Nanobody variants against a DUF7660 domain-containing protein

One helical phenylalanine, ringed by binder side chains in the starting model, stands out at this site on the target, a DUF7660 domain-containing protein from Bacteroidota. All structures and binding changes here are computed rather than measured, reflecting how a structure predictor rates each variant's interface.

Target sequence: MTRKEFIEFIKEFRNDLENNKSEWENQTLENFLEAMERYTEDIQGYYDNFDFKMNADEPSWENFMNILIGSSIYE

Starting nanobody: EVQLVESGGGVVQPGGSLRLSCAASGWLALYLVISWVRQAPGKGPEWVSSIRGYSDNTLYADSVKGRFTISRDNSKNTLYLQMNSLRPEDTALYYCARDNGPGFDRGDPSGYDHSSQGTLVTVSS

Predicted complex (target, then binder):
């Protein structure tokens, strides 16, 4: 995943918040950041459970995207 | 409000084929892992297949490998499960469900998030 692709994802992610807010579990900055902390801690387990062959300890645009998506919905 | 609506179930003979569809609402559903789960009469739910919307990562239960193919059409917000070489053991209620990230366990799909009862597939002569 490239930086350019990540920018395009962010545009779509913002549009989703504006248009589909009710689907977001975490709608405030406070709730989103709290969920991000928990999801980032747990995300390696998700990668392992689905055999995605990804390492959460290696920074990448795809890891950042996955963390942001998870932060919107993680209870 | 995740809205995942299944279609394409029916009655087929052994060796036949069906294609199931899962129409997703909302852009976010395309980026999550979406799974097909089946529940045979008198049995618990069984994970069948998963696809991740950003990449081509696909996974299959051993019981369906080589016979089933999961795919996605992002322009239609729709996932497909192409089922070939069907067997009587494939008879079940099939539904699609999204995962909630690290809480998902392929060995116990009972907690997967889904919004409908699914579509019935019956394989019998």
């Amino acid at each position: 995943m490239t930086r350019k692709e990540f920018i395009e994802f962010i545009k779509e992610f913002r549009n989703d918040l504006e248009n589909n807010k009710s689907e977001w579990e975490n709608q405030t900055l406070e709730n989103f950041l709290e969920a991000m902390e928990r999801y980032t801690e747990d995300i390696q387990g998700y990668y392992d459970n689905f055999d995605f062959k990804m390492n959460a300890d290696e920074p990448s645009w795809e890891n950042f995207m996955n963390i942001l998506i998870g932060s919107s919905i993680y209870e | 409000e995740v809205q995942l609506v299944e279609s394409g179930g029916g009655v087929v003979q052994p060796g036949g084929s069906l294609r199931l569809s899962c129409a997703a609402s909302g852009w976010l559903a395309l980026y999550l892992v979406i799974s097909w789960v089946r529940q045979a009469p008198g049995k618990g739910p069984e994970w069948v297949s998963s696809i991740r919307g950003y990449s081509d990562n696909t996974l299959y239960a051993d019981s369906v490998k080589g016979r089933f193919t999961i795919s996605r059409d992002n322009s239609k917000n729709t996932l497909y499960l192409q089922m070939n070489s069907l067997r009587p053991e494939d008879t079940a209620l099939y539904y699609c469900a999204r995962d909630n990230g690290p809480g998902f366990d392929r060995g116990d799909p009972s907690g997967y998030d889904h919004s409908s009862q699914g579509t019935l597939v019956t394989v019998s002569s």

Numbering is sequential along each chain, not by an antibody scheme. The phenylalanine is target F50, met by binder V33, S50, L59, F104 and R106. In the binder's first recognition loop, CDR1, W27 lies against target F9, E12, F13 and D16, and Y31 against target F9, M65 and I69. In CDR2, R52 forms a salt bridge with target E62, while P102 of CDR3 rests among target Y39, D42, Y46 and Y74. Each mutant is made from, and compared with, the working design, meaning the best nanobody so far. Mutations are carried forward only after a predicted gain.

(1) W27F with F104S is predicted to be tolerated. Binder F27 meets target F9, E12, F13 and D16, as the larger tryptophan does. Binder S104 keeps both the contact with target F50 and the hydrogen bond to target N49, which uses the binder's backbone and so need not depend on a ring.

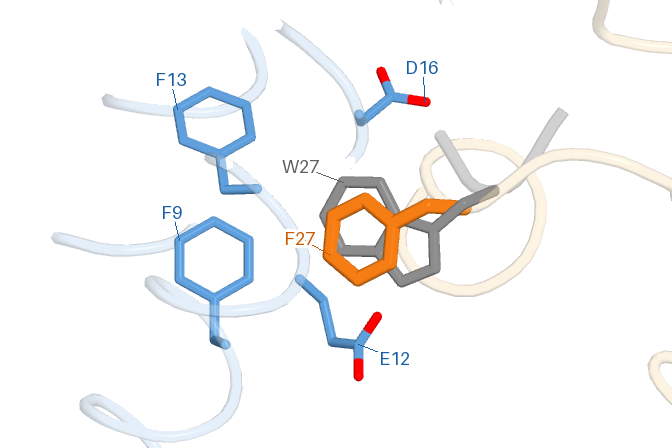
W27F beside target F9, E12, F13 and D16, with the old side chain gray, the new one orange and target residues blue. In every panel, a dashed line is a polar contact in that particular model; the discussion ignores those that don't recur across predictions.

(2) Pairing W27F with R52S leaves predicted binding about unchanged. Binder F27 retains the tryptophan's partners. In CDR2, the short, neutral serine still touches target F52 but gives up the salt bridge to target E62, suggesting that this ion pair is dispensable in the starting design.

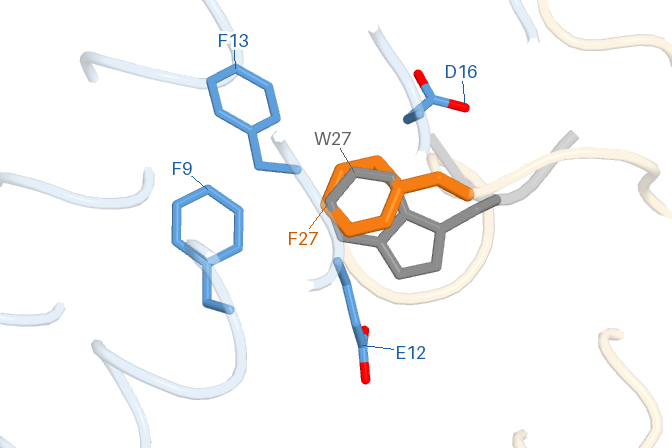
W27F among target F9, E12, F13 and D16.

(3) W27F and P102V together are predicted to be neutral. Contacts at binder position 27 persist, whereas V102 only grazes target Y39 and Y46 and loses the proline's reach to target D42 and Y74. A new hydrogen bond from binder R52 to target N66 may offset the looser CDR3 packing.

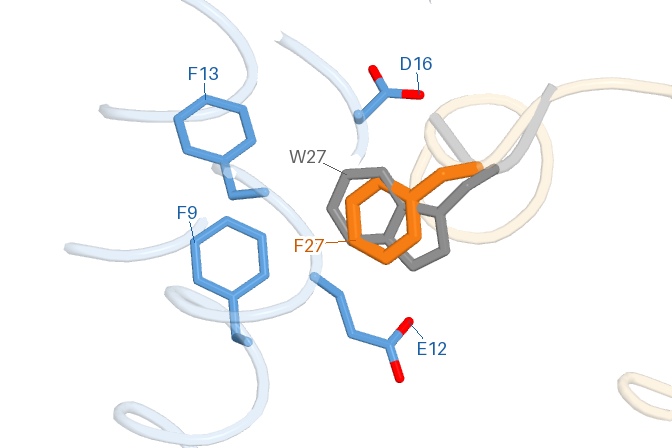
Target F9, E12, F13 and D16 around W27F.

(4) L28I with Y54W brings neither a predicted gain nor a loss. Binder L28 leans on target I69, but its differently branched isomer finds no lasting partner. In CDR2, the larger ring of W54 stays against target M65 and exchanges target M1 and E62 for F9.

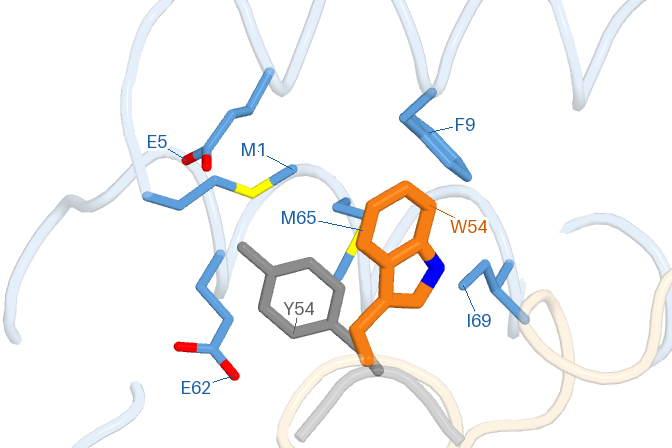
Y54W with target M1, F9, E62 and M65.

(5) The combination of W27F and S110D is predicted to be tolerated. Binder position 110, in CDR3, makes no stable target contact as either serine or aspartate. Binder F27 keeps target E12 and D16 but leaves the rings of target F9 and F13, while binder R52 adds packing against target E62.

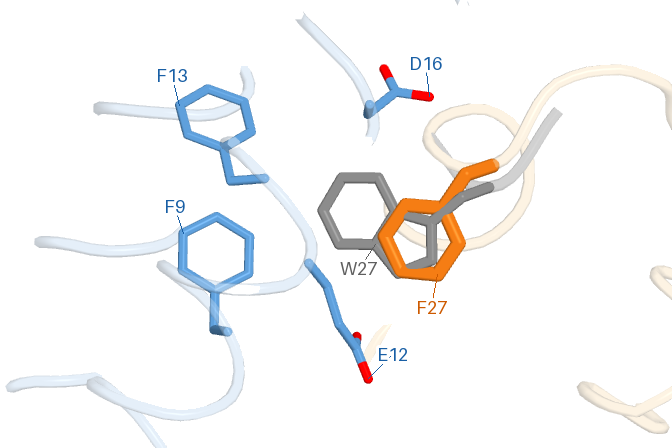
W27F next to target F9, E12, F13 and D16.

(6) N57V and L59I make little difference to predicted binding. At the end of CDR2, valine only brushes target F52, against which the asparagine packs. Binder I59 preserves the leucine's hydrophobic contact with target F50. In CDR3, D99 adds a backbone hydrogen bond to target Y46, and N100 reaches target I73.

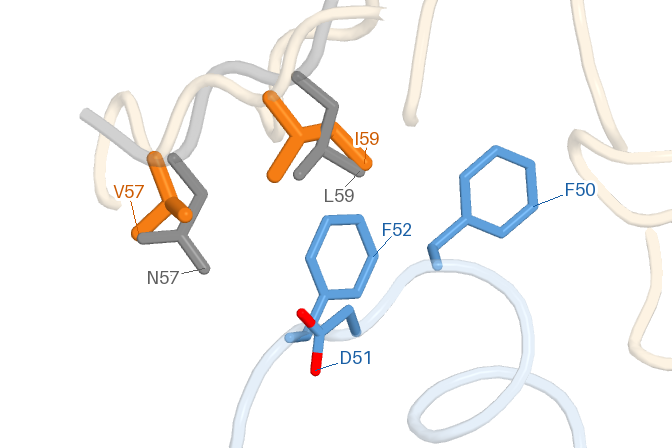
L59I and N57V beside target F50, D51 and F52.

(7) W27F with G101K is predicted to be neutral. Binder position 27 retreats to light contact with target F13 and D16. Binder G101 skims target Y39 and Y46, and the much longer lysine skims only the latter. New packing of binder V2, L28 and N100 against target E23, D16 and I73, respectively, may compensate.

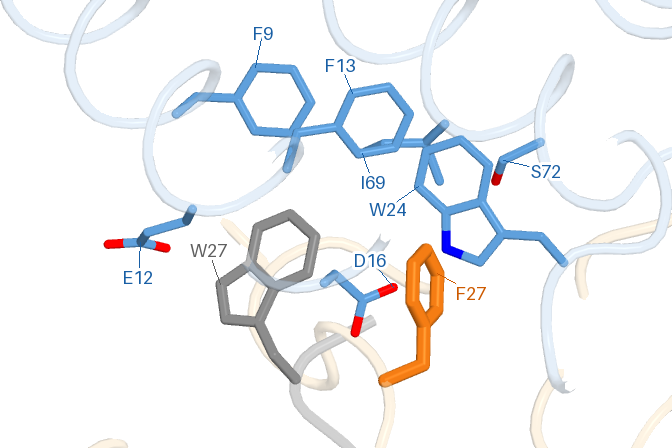
W27F with target F9, E12, F13, D16 and nearby residues.

(8) R52H with L59K gives a predicted gain and becomes the working design. Binder H52 keeps contact with target F52 but loses the salt bridge to target E62, and binder K59 trades packing against target F50 for glancing contact with F50 and D51. These local changes do not explain the improvement, which may arise farther away. Binder E1 and S25 now hydrogen-bond to target S22 and E23, respectively, and binder L28 meets target W24, although binder L32 leaves target I69.

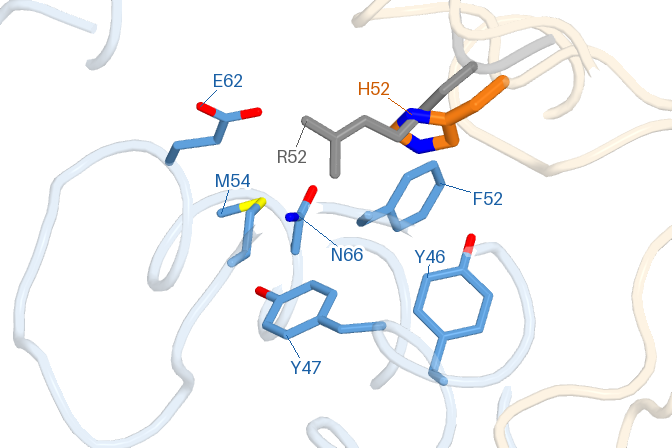
R52H near target Y46, F52, E62 and N66.

(9) L28R with F104I is predicted to be damaging. In the working design, binder L28 lies against target W24 and the backbone of binder F104 bonds to target N49. The mutant cannot be placed reliably, so its contacts are unknown. A charge may suit the surroundings of position 28 poorly, but neither mutation can be singled out.

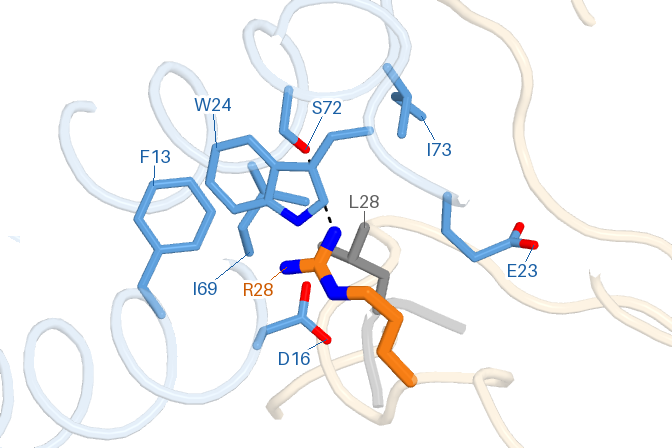
L28R with target F13, D16, E23, W24 and I69.

(10) H52R and S55D produce a large predicted gain, and both are carried forward. The restored arginine keeps the histidine's contact with target F52, regains the salt bridge to target E62 and hydrogen-bonds to target Y46. Binder Y54 adds hydrogen bonds to target E62 and N66. Binder S55 only brushes target F52, whereas D55 sits near the like charge of target E62. The richer polar network plausibly outweighs that repulsion, though the aspartate's own contribution is unresolved.

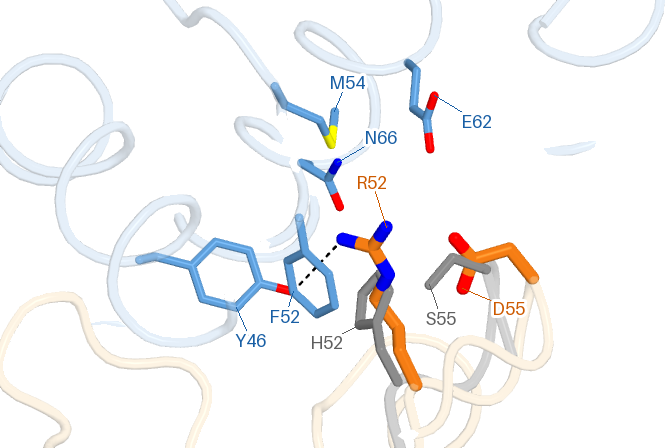
H52R and S55D beside target Y46, F52, E62 and N66.

(11) W27F with F104S, applied to this working design, yields a predicted loss. Both positions keep their partners, so their contacts offer no explanation. Elsewhere, binder Y54 loses its hydrogen bond to target N66, which may matter more than the return of binder L32 to target I69. The same pair is neutral in mutant 1, so its effect depends on the surrounding sequence.

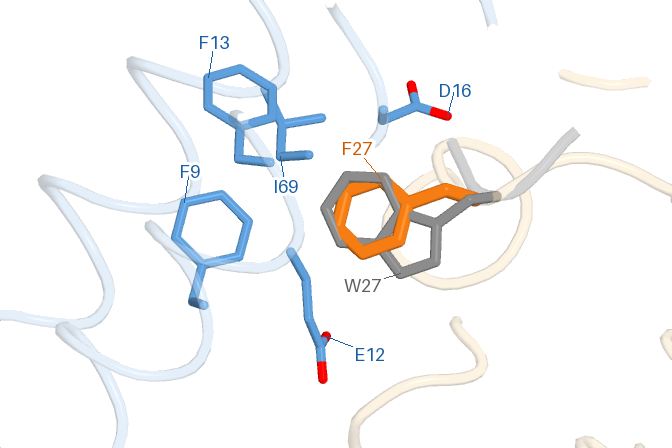
W27F beside target F9, E12, F13, D16 and I69.

(12) R52S with K59R is predicted to be strongly damaging. Binder S52 still touches target F52 but lacks the arginine's bonds to target Y46 and E62, and binder Y54 also loses its hydrogen bond to target E62. Binder R59 forms a salt bridge with target D51, replacing the lysine's packing and hydrogen bond to that residue's backbone. The new ion pair apparently cannot make up for the disrupted CDR2 network.

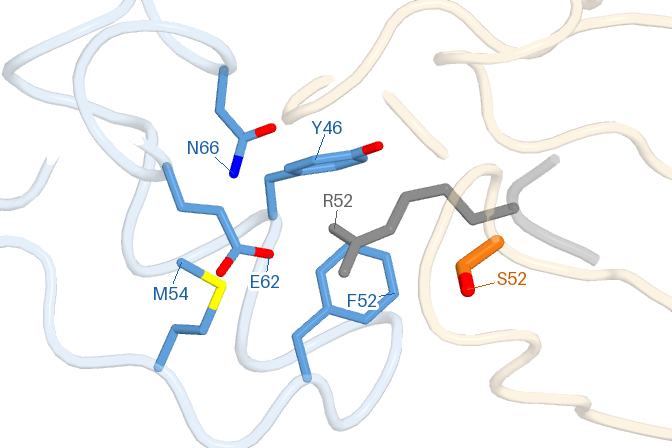
R52S among target Y46, F52, E62 and N66.

(13) Combining W27F and P102V now brings a large predicted loss. Binder F27 keeps its partners, but V102 holds only target Y74, losing target Y39, D42 and G45 and a backbone hydrogen bond to target N49. Bonds from binder R52 to target Y46 and from binder Y54 to target N66 also vanish, despite added contacts by binder V2, Y31 and L32. Proline's rigid ring may help seat CDR3 here, although the starting design tolerates the same pair.

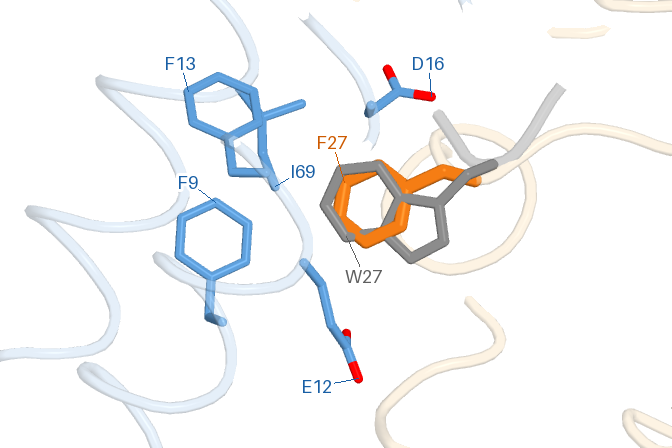
Target F9, E12, F13, D16 and I69 around W27F.

(14) Y31F with F104Y is predicted to be highly damaging. Although it lacks only a hydroxyl, binder F31 no longer settles against target F9, M65 and I69. Binder Y104 retains the backbone bond to target N49. Binder V2 gains target E23, but binder R52 and Y54 lose their hydrogen bonds to target Y46 and N66, respectively. Disengagement from the hydrophobic patch is a plausible cause, though either mutation could bring it about.

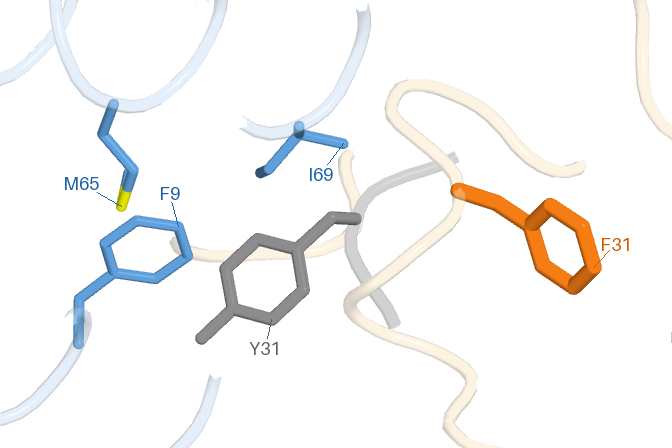
Y31F with target F9, M65 and I69.

(15) N57H with K59L is predicted to be advantageous, and both enter the working design. Binder H57 keeps the asparagine's contact with target F52 and adds a hydrogen bond to the backbone of target F50. Binder L59 gives up the lysine's contacts with target D51 to lie against target F50, a natural partner for a nonpolar side chain. Binder F104 adds packing against target N49, and binder R52 takes over the bond to target N66 from binder Y54, which also leaves target E62.

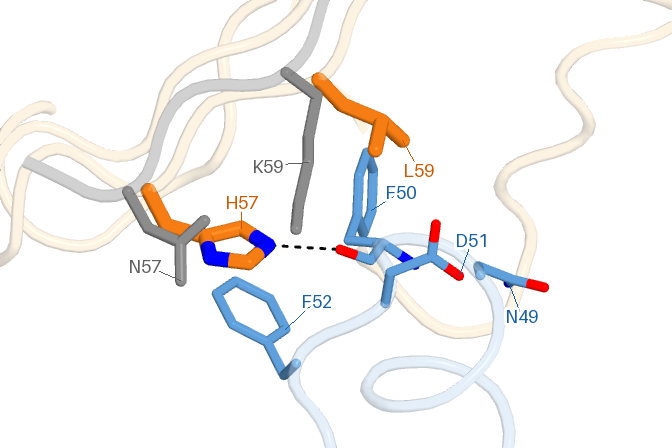
K59L and N57H beside target N49, F50, D51 and F52.

(16) W27F and H57N together incur a large predicted loss. The smaller ring at binder position 27 misses target I69, which the tryptophan now reaches, and binder L32 meets that residue instead. Binder N57 retains target F52 but not the bond to the backbone of target F50, and binder R52 loses its bond to target N66. Both reduced packing and missing hydrogen bonds may contribute.

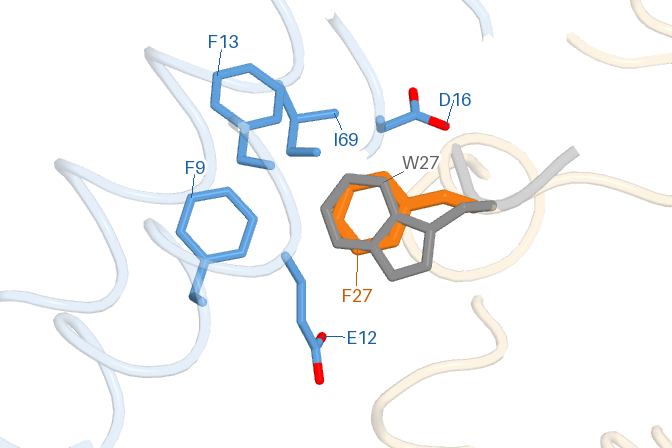
W27F near target F9, E12, F13, D16 and I69.

(17) L28Y with R52I is predicted to be severely damaging. No dependable arrangement of the complex emerges, so only the old contacts can guide interpretation. Isoleucine cannot reproduce the polar bonds from binder R52 to target Y46, E62 and N66. Tyrosine might also crowd the space where binder L28 lightly contacts target residues including F13, W24 and I69.

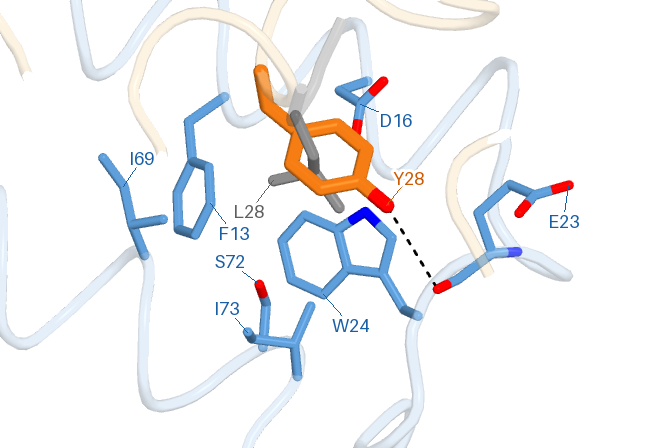
L28Y among target F13, W24, I69, S72 and I73.

(18) G26Y with H57L results in a large predicted loss. Binder G26 only grazes target E23, whereas the tyrosine lies against target N20 and E23. Binder E1 and V2 gain backbone hydrogen bonds to target E23, and binder Y54 bonds to target E62. However, binder W27 loses target F9, F13 and I69, and binder L57, while still touching target F52, cannot bond to the backbone of target F50. The added polar contacts seem a poor exchange.

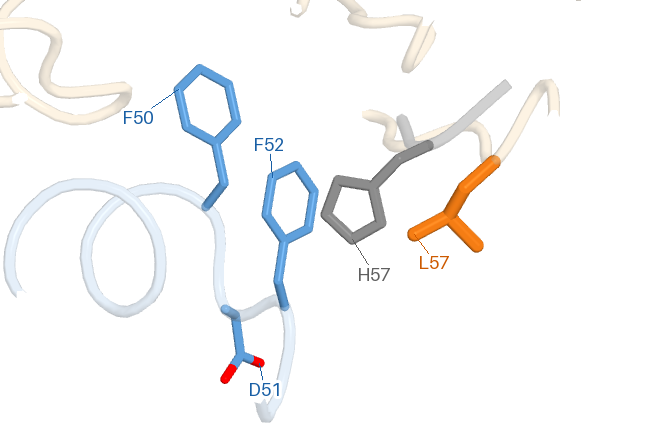
H57L next to target F50, D51 and F52.

(19) G26H with F104E is predicted to be tolerated, leaving the working design in place. Binder H26 packs against target D16, N20 and E23 and hydrogen-bonds to D16. Binder E104 keeps the backbone bond to target N49 but loses the ring's packing against target N49 and F50. Binder W27 leaves target F9 and I69, and binder R52 loses its bond to target Y46, while binder E1, L28 and L32 gain contacts. These exchanges appear to balance.

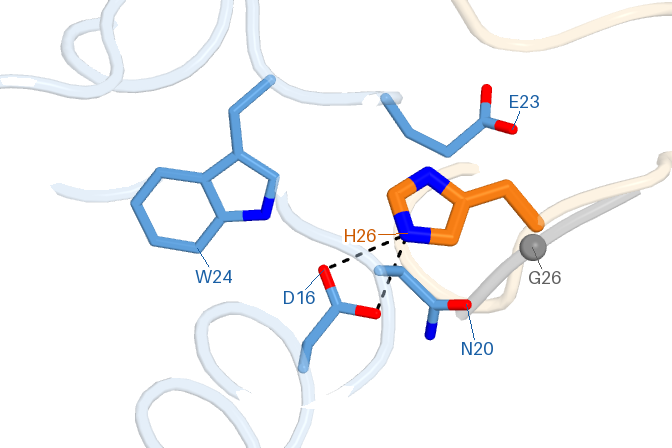
G26H with target D16, N20, E23 and W24.

The best design overall is mutant 15, with a confidently modelled interface and a large predicted gain over the start. Because positions 52 and 59 return to their original residues, it differs from the starting nanobody only by S55D and N57H.

Final nanobody: EVQLVESGGGVVQPGGSLRLSCAASGWLALYLVISWVRQAPGKGPEWVSSIRGYDDHTLYADSVKGRFTISRDNSKNTLYLQMNSLRPEDTALYYCARDNGPGFDRGDPSGYDHSSQGTLVTVSS

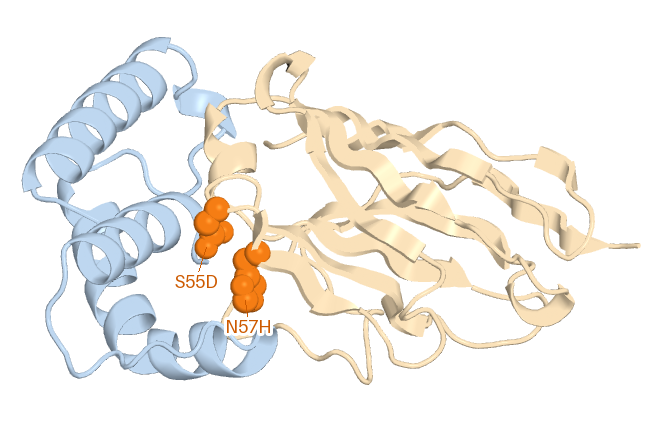
The whole final complex, with the target pale blue, the binder pale orange and the side chains changed by S55D and N57H as orange spheres.

Against this target, the predictions favor aromatic packing by CDR1 alongside a polar network from CDR2. Binder W27 and Y31 together cover target F9, F13, M65 and I69. Binder R52 supplies a long, positive side chain that links target Y46, E62 and N66, with binder Y54 resting on target M65. Binder D55 accompanies this arrangement despite its closeness to target E62, but is never tested alone.

Around target F50 and F52, the predictions favor nonpolar binder V33 and L59, with H57 providing a ring that both packs and hydrogen-bonds to the target backbone. In CDR3, P102 fits among target Y39, Y46 and Y74. Binder position 104 bonds to target N49 through its backbone with varied side chains, although no mutant replacing its phenylalanine gives a predicted gain.

The changes to avoid are those that shrink binder W27, replace binder Y31, R52 or P102, or remove the hydrogen bond made by binder H57. Each accompanies a large predicted loss, always alongside a second mutation, so individual blame remains uncertain. Some pairs tolerated in the starting design are predicted to be damaging in an improved one, so a neutral substitution needs checking again whenever the interface changes.